User: This site is a mixed surface. Greasy side chains sit among acidic ones and arginines, so a binder has to cover the nonpolar parts without leaving the charges unanswered. The target is a CRM domain-containing protein from Lactobacillaceae, and the sequence may be one domain of it.
Target: MTLTGKQKHYLRSQGQTMKPLFRVGKNAVTPEFIDQVDTALAKRELIKISLLPAAEVSLTEALSGLQNALPTVEVAQTIGKTALLYRPASKEKNRHYSVEVQKLGTPQ
The binder is an antibody Fv, with its heavy chain marked H: and its light chain L:.
Starting binder, VH and VL: VH: EVQLQQSGAELVKPGASVKLSCTSSGFAFPNNFIQWVKQRPEEGLEWIGRILPSFNYTKYDPKFQGKATITVDTSSNTAYLQLNSLTSEDTALYYCTRLDQKNGKFYAYWGQGTLVTVSA VL: DIQMTQSPASLSASVGETVTITCRASGNIIGPLSWFQQKQGKSPQLLVYSASGLADGVPSRFSGSGSGTQYSLKINSLQPEDFGTYYCQHFLGSGFTFGGGTKLEIK

This is the structural model for those sequences.
Amino acid sequence: MTLTGKQKHYLRSQGQTMKPLFRVGKNAVTPEFIDQVDTALAKRELIKISLLPAAEVSLTEALSGLQNALPTVEVAQTIGKTALLYRPASKEKNRHYSVEVQKLGTPQ
Amino acid sequence: EVQLQQSGAELVKPGASVKLSCTSSGFAFPNNFIQWVKQRPEEGLEWIGRILPSFNYTKYDPKFQGKATITVDTSSNTAYLQLNSLTSEDTALYYCTRLDQKNGKFYAYWGQGTLVTVSA
Amino acid sequence: DIQMTQSPASLSASVGETVTITCRASGNIIGPLSWFQQKQGKSPQLLVYSASGLADGVPSRFSGSGSGTQYSLKINSLQPEDFGTYYCQHFLGSGFTFGGGTKLEIK
């Protein structure tokens, strides 16, 4: 799935004041970290993560590994060592950001 | 060419466990998912779960949590499906499958299937 | 979770006819929807990905469409090799869900 400029702009505005929910440290992207991200996105749809100074991988490498493990995750923004991650929730009760994202993807 | 070769048919008793294998060639095994799918006789397809070998990362359909365990041996390019506490409802054909994406197109590869028969 | 209901469950048709198979979701699908073909005694094969993209080697007489809760697979001018069972499949989050299947039989 590819987000449009309008969709990314919406997600960035919603994430502007978010603090990183999870941090990638020396051990890089682990199965435990992947599960944390998966579970959080299933409930929240939009989260921020950051890379700690001790991380031995780049943000690009960490995001590539995460997207390989969770292939429907989209990166809405990167700033320095932080990334804003988006994935629509599968349960309708958890859908919040994806409702507006879907509206912004509707052809005019 | 990508090929997925599965282990042979199994005849097992209720309550036992069985371990099926799926060996791949023609692709870099650790960098892509291997998935398992169940098909009971004359019935539809059910997704069991998947593993990403490079991270040893698994996910399961909730119906199979506790029933199935997916593992991998990267040195032999082999994924495994273990089924525990077998009952007659576990009698089925089990497929391993892989979905690749290249240049915006998708390619699906399937093993030939392994028949598991659970019989007293 | 979102469940997929295929209709019809079975369908009889003649060579040369055009048929449409549908897949209805219990809630809006956000994400890829695929179609697979399974011939008797064979492994499934991918036909359509992302609702409308044709997999490599799939004849142009196959087409997929739809969005939201309703998706369709259309087969124009049926050929003898098209008979078998068709499944829709939805990928959401980190999991997959298959529809119940549609068996396409020769009349």
How does the starting design meet that surface?

Expert: Mostly with aromatics in the middle and polar groups around them. Numbering runs sequentially along each chain. In CDR-H2, H:Y57 packs on the target's P31, I34, D35, A69 and L70 and hydrogen-bonds to D35, while H:F55 covers V29, I34 and G65, and H:K59 forms a salt bridge with D38. On the light chain, L:I30 lies on P88 and R95, and L:F91 on P71 and T72. All of this is computed: the structures are predicted, and better or worse binding is judged from scores on those predicted interfaces, not measured.

User: Take H:F55L in CDR-H2 together with L:L92I in CDR-L3. H:F55 covers the target's V29, I34 and G65, and L:L92 touches S90. Tighter or looser binding after this variant?

Expert: Looser, by prediction, so the starting design remains the incumbent. Neither new side chain is placed dependably, so there are no new contacts to read. Both replacements swap one nonpolar residue for another, and the pair can't show which one costs more.

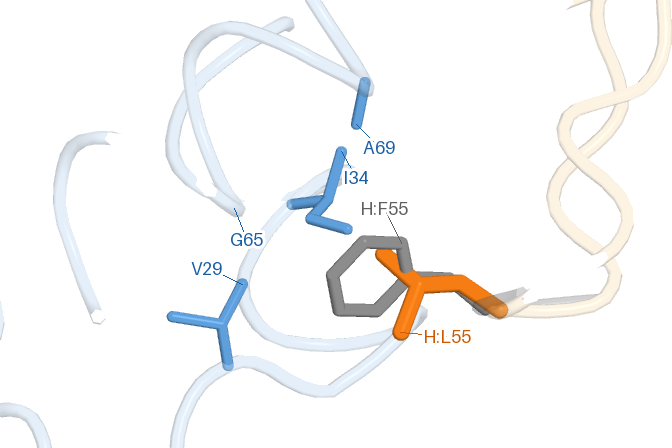
H:F55L near the target's V29, I34, G65 and A69, with the old side chain gray, the new one orange and target residues blue. The close-ups each come from a single predicted structure, whose polar contacts are dashed; some don't hold up in repeat predictions, and the text doesn't count them.

User: Next, H:G104R in CDR-H3 with L:I30F in CDR-L1. H:G104 has no steady contact with the target, and L:I30 packs on P88 and R95. What's the effect on binding?

Expert: Positive, as predicted, and both replacements are carried forward. H:R104 now forms a salt bridge with the target's E74 and hydrogen-bonds to the backbone of P71. L:F30 keeps P88 and R95 and adds S98 and Q102. Opposite charges at E74 and a larger nonpolar surface at L:30 are plausible reasons, but the pair doesn't separate them. H:Y57 loses its hydrogen bond to D35 in this model.

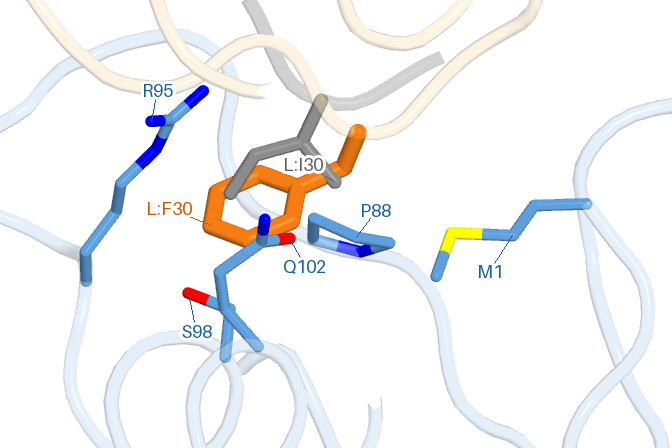
L:I30F near the target's M1, P88, R95, S98 and Q102.

User: From that incumbent, L:F30I comes with L:S94A in CDR-L3. L:F30 packs on the target's P88, R95, S98 and Q102, while L:S94 only grazes D38 and R87. Explain how this changes binding.

Expert: It leaves predicted binding about as it was, and the incumbent keeps L:F30 and L:S94. L:I30 still covers P88, R95 and Q102 but gives up S98, and L:A94 makes only a glancing contact with S90. Isoleucine is nonpolar too, which may be why so little changes.

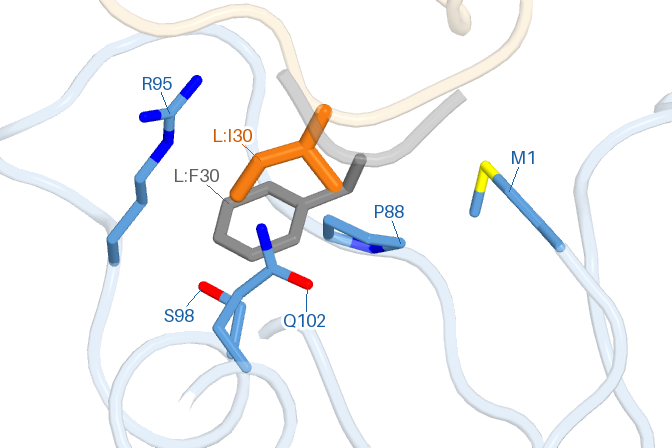
L:F30I near the target's M1, P88, R95, S98 and Q102.

User: Now H:R104Q with L:P32F in CDR-L1. H:R104 holds the target's E74 by a salt bridge and the backbone of P71 by a hydrogen bond. L:P32 has no steady contact. Keep or toss, binding-wise?

Expert: Keep; binding is predicted to improve, and both replacements join the incumbent. H:Q104 trades the salt bridge for a hydrogen bond to E74, bonds to the backbone of M1, P71 and T72, and packs on M1 and T72. L:F32 packs on M1 and T72 as well. The added nonpolar surface of L:F32 may help, though the glutamine could matter as much. H:Y57 regains its hydrogen bond to D35, while H:K59 loses its salt bridge with D38.

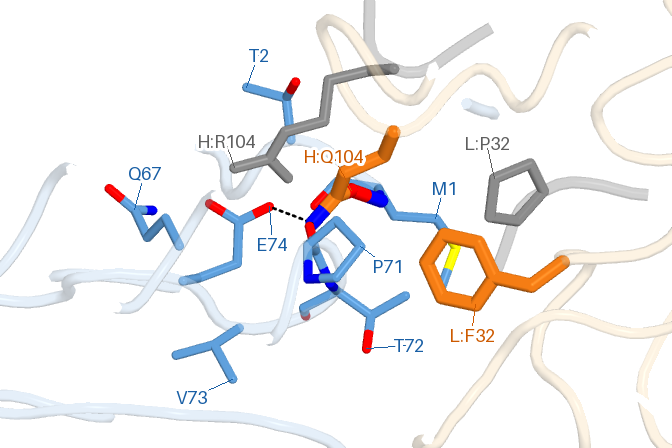
H:R104Q and L:P32F near the target's M1, T2, Q67, P71, T72, V73 and E74.

User: Consider H:Y57M alone. H:Y57 packs on the target's P31, I34, D35 and A69 and hydrogen-bonds to D35. Is it true that this variant would leave binding unaffected?

Expert: No, binding is predicted to drop, and by a large margin. The incumbent keeps H:Y57. H:M57 holds on to I34 only, and nearby H:F33 and H:L52 lose some of their packing too. Methionine is nonpolar but has neither tyrosine's aromatic ring nor its hydroxyl, which probably explains the loss of so much at once.

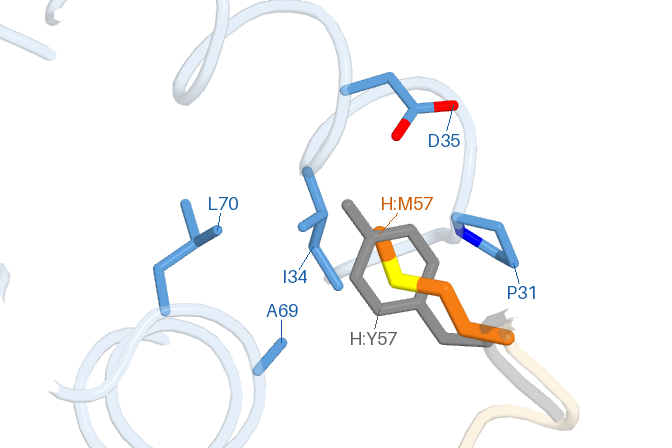
H:Y57M near the target's P31, I34, D35, A69 and L70.

User: On the light chain, try L:F30Y with L:S94K. L:F30 now packs on the target's M1, P88, A89 and R95, and L:S94 hydrogen-bonds to D38. Tighter or looser?

Expert: Much looser, by prediction, so neither is adopted. The model settles on no reliable position for either new side chain. Lysine could in principle attract D38, yet no such pairing can be read here. The contacts don't say whether the tyrosine, the lysine or both are to blame.

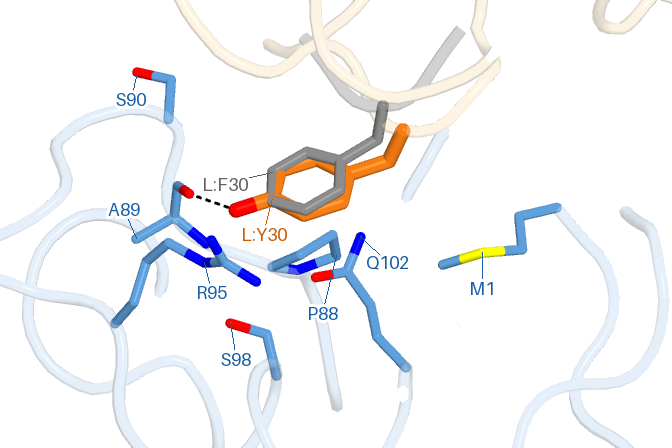
L:F30Y near the target's M1, P88, A89, S90, R95, S98 and Q102.

User: H:F55L again, this time alone and on the current incumbent. H:F55 packs on the target's V29, I34 and G65. What's the effect on binding?

Expert: Positive, by prediction, and H:L55 is carried forward. The contacts don't explain it: H:L55 touches only G65, and H:Q104 loses its hydrogen bond to the backbone of T72, with just a new contact from H:N31 to N68 in return. The same replacement was predicted to weaken binding when paired with L:L92I on the starting design. Either that partner or the changed surroundings could account for the difference.

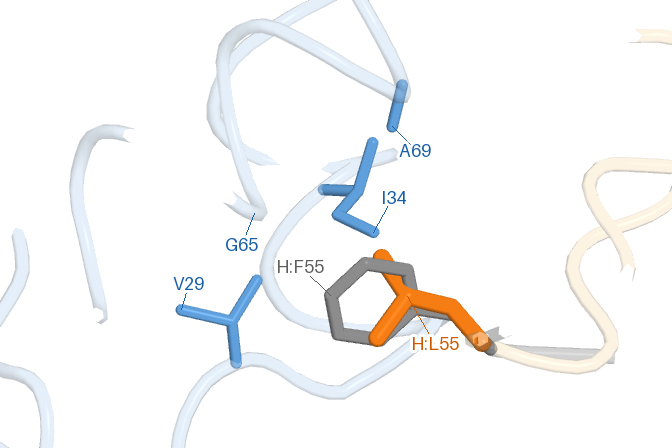
H:F55L near the target's V29, I34, G65 and A69.

User: In CDR-H3, H:Q104K comes with H:F106A. H:Q104 hydrogen-bonds to the target's E74 and to the backbone of M1 and P71, and packs on M1. H:F106 packs on P71 and T72. Explain how this changes binding.

Expert: It boosts predicted binding, and both replacements enter the incumbent. That is surprising, because neither H:K104 nor H:A106 keeps a steady contact with the target. Elsewhere, H:R50 gains a hydrogen bond to the backbone of A69 and L:F91 packs on T72, but H:K59 loses its salt bridge with D35. The contacts don't settle the cause, and the two replacements can't be credited separately.

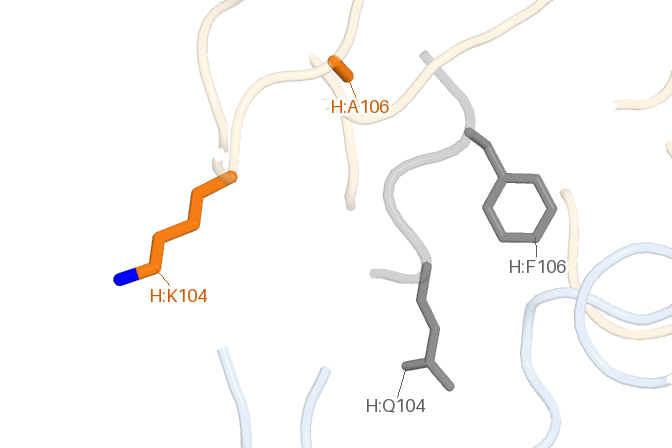
H:Q104K and H:F106A, with the old binder laid onto the new pose and no target residue close enough to be drawn.

User: Now H:L55F, which restores the original phenylalanine, with L:S94E. H:L55 packs on the target's G65, and L:S94 hydrogen-bonds to D38. Keep or toss?

Expert: Toss; binding is predicted to worsen greatly. The incumbent keeps H:L55 and L:S94. H:F55 reaches P31 and I34, but L:E94 only brushes A42 and S90. Glutamate carries the same negative charge as D38, so repulsion is a likely contributor, though the phenylalanine may share the blame. H:Y57 also moves its hydrogen bond from D35 to D38.

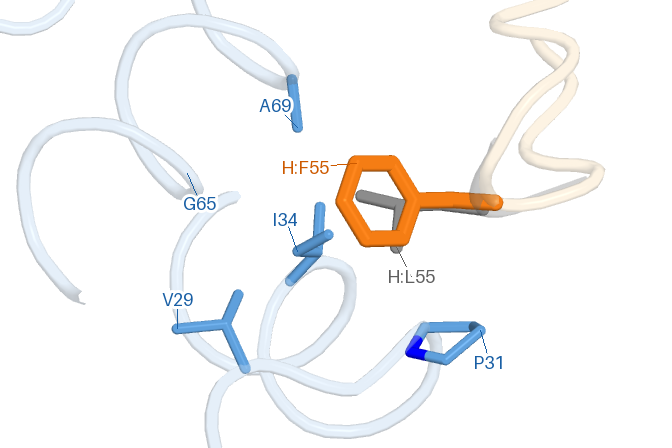
H:L55F near the target's V29, P31, I34, G65 and A69, with the old binder laid onto the new pose.

User: Next, H:F33L in CDR-H1 with L:G27Y in CDR-L1. H:F33 lightly touches the target's N68 and P71, and L:G27 lightly touches S90. Is it true that this variant would leave binding unaffected?

Expert: No, binding is predicted to drop, so the incumbent is unchanged. H:L33 packs on P71 and L:Y27 on E92. Meanwhile L:N28, right beside the new tyrosine, loses its backbone hydrogen bonds with S90, and H:L55 loses G65. The bulk of tyrosine in place of glycine may disturb that neighbor, but this pair alone can't prove it.

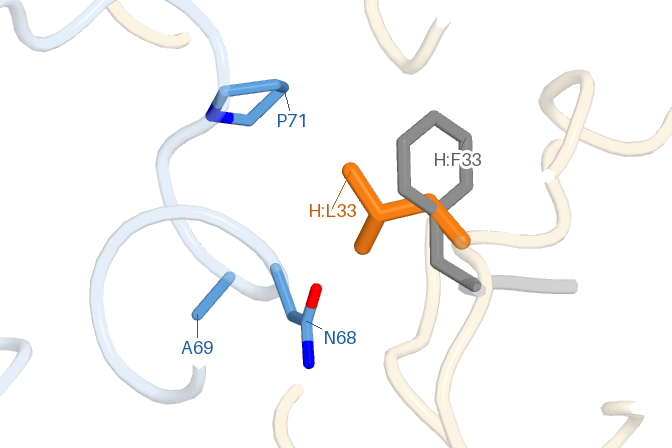
H:F33L near the target's N68, A69 and P71.

User: What about H:F33Y with H:L55F? H:F33 still only skims N68 and P71, and H:L55 packs on G65. Tighter or looser?

Expert: Much looser, by prediction, and neither is adopted. H:Y33 packs on P71, H:F55 recovers V29 and I34 while keeping G65, and H:K59 gains a salt bridge with D35. On contacts alone this looks like a gain, so they don't explain the result, and the pair leaves open which replacement does the harm.

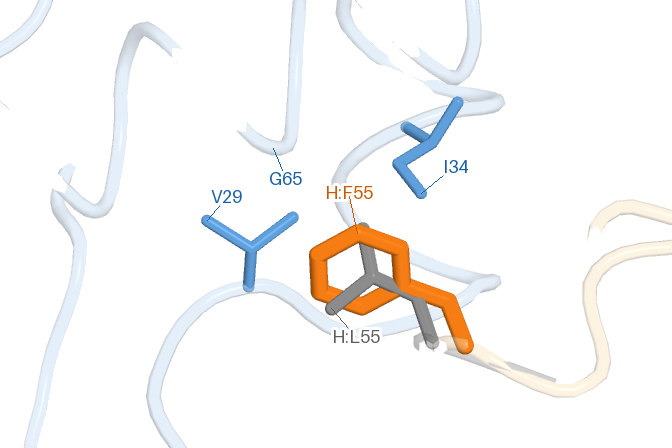
H:L55F near the target's V29, I34 and G65.

User: Then H:F33L by itself, replacing that same light contact with N68 and P71. What's the effect on binding?

Expert: Neutral, as predicted, and H:F33 stays in the incumbent. H:L33 packs on P71, and H:K59 gains a salt bridge with D35. Both residues are nonpolar, which may be all this spot asks for. The result also sheds light on the earlier pair: since H:F33L alone costs essentially nothing, L:G27Y is the likelier source of that drop.

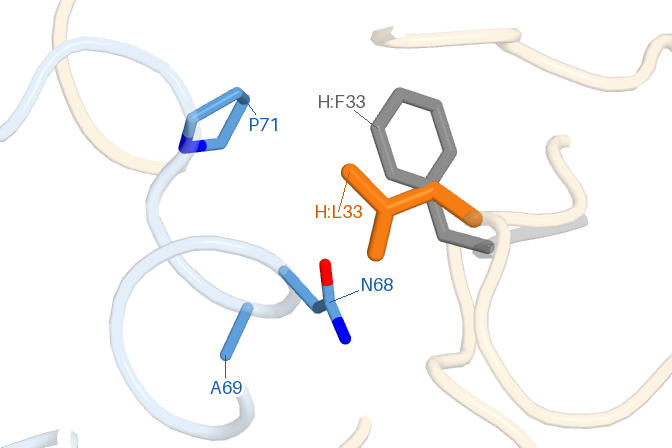
H:F33L near the target's N68, A69 and P71.

User: Back to the center with H:Y57H, joined by L:S94Y. H:Y57 packs on P31, I34, D35 and A69 and hydrogen-bonds to D35, and L:S94 hydrogen-bonds to D38. Explain how this changes binding.

Expert: It erodes predicted binding severely, so both old residues stay. H:H57 keeps the hydrogen bond to D35 and the packing on P31 and I34, but loses A69. L:Y94 merely grazes D38. Histidine's ring is smaller and more polar than tyrosine's, so it probably covers the nonpolar patch less well, though L:S94Y may add to the damage.

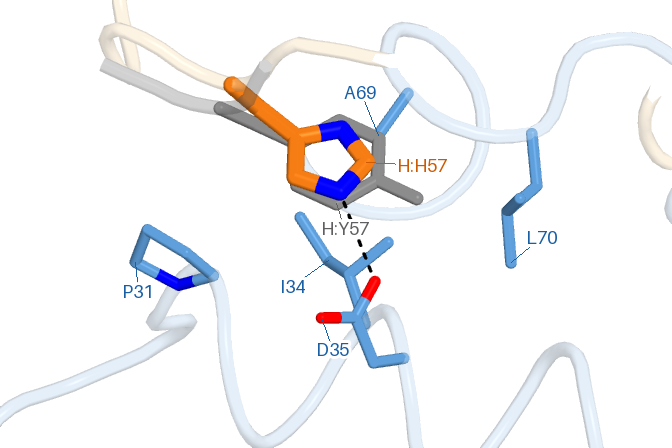
H:Y57H near the target's P31, I34, D35, A69 and L70.

User: In CDR-L3, L:G93Y with L:S94K. L:G93 lightly touches the target's D38, L70 and R87, and L:S94 hydrogen-bonds to D38. Keep or toss?

Expert: Toss; binding is predicted to worsen by a wide margin. L:Y93 packs on A42 and R87, but L:K94 finds no steady partner, so the serine's bond to D38 is gone. H:K59 does gain a salt bridge with D38, which evidently isn't enough. Two bulky side chains replacing two small ones may be too much here, but the pair can't divide the blame.

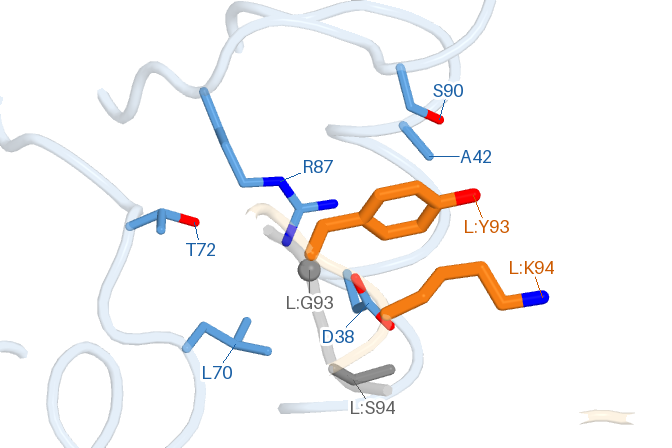
L:G93Y and L:S94K near the target's D38, A42, L70, T72, R87 and S90.

User: And H:Y57I alone, replacing the same tyrosine that packs on P31, I34, D35 and A69 and bonds to D35? Is it true that it would leave binding unaffected?

Expert: No, binding is predicted to drop sharply, and H:Y57 stays. The model offers no trustworthy position for H:I57. Like methionine, isoleucine is nonpolar but lacks the aromatic ring and hydroxyl, the likeliest reason for the loss.

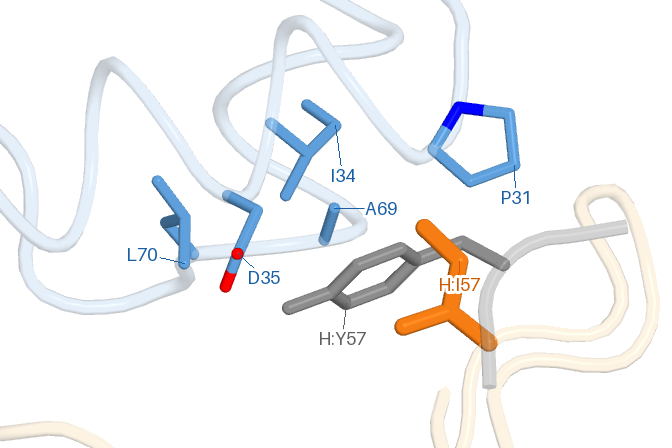
H:Y57I near the target's P31, I34, D35, A69 and L70.

User: Which design stands as the overall best?

Expert: The incumbent carrying H:F55L, H:G104K, H:F106A, L:I30F and L:P32F. It is predicted to bind far better than the starting design, and its modelled interface is confident. Whether it really binds is unknown.
Final binder, VH and VL: VH: EVQLQQSGAELVKPGASVKLSCTSSGFAFPNNFIQWVKQRPEEGLEWIGRILPSLNYTKYDPKFQGKATITVDTSSNTAYLQLNSLTSEDTALYYCTRLDQKNKKAYAYWGQGTLVTVSA VL: DIQMTQSPASLSASVGETVTITCRASGNIFGFLSWFQQKQGKSPQLLVYSASGLADGVPSRFSGSGSGTQYSLKINSLQPEDFGTYYCQHFLGSGFTFGGGTKLEIK

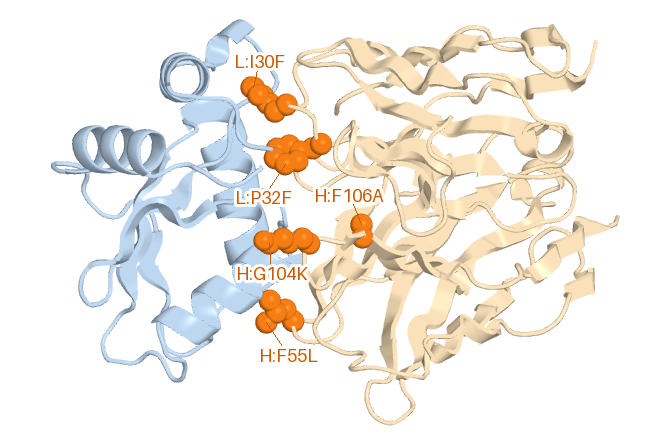
The whole final complex, target pale blue and binder pale orange, with side chains that differ from the start as orange spheres.

User: So what does this target want from a binder?

Expert: Above all, the predictions favor tyrosine at H:57, where an aromatic ring and a hydroxyl together serve P31, I34, A69 and D35. Methionine and isoleucine each fail there alone, and histidine fails alongside another replacement. Around it, H:R50 bonds to the backbone of A69 and H:L52 packs on N68 and A69.

At H:55, leucine is favored in the later designs, even though phenylalanine touches more. At H:33, phenylalanine and leucine look interchangeable.

The light chain supplies nonpolar cover: L:F30 on P88, A89 and R95, L:F32 on M1 and T72, L:F91 on T72 and L:F96 on P71. Isoleucine seems nearly as good at L:30, while the benefit of L:F32 was never isolated. L:S94 is best left small and polar, bonded to D38. Lysine, glutamate and tyrosine there all accompany large predicted losses, though always with a second replacement. Glycine looks preferable at L:27, and probably at L:93.

In CDR-H3, H:K104 and H:A106 belong to the best design without steady contacts, so their value is predicted but unexplained. The broader caution is that added contact isn't automatically added affinity: the predictions favor keeping the central tyrosine and the small light-chain residues over filling every gap with bulk or charge.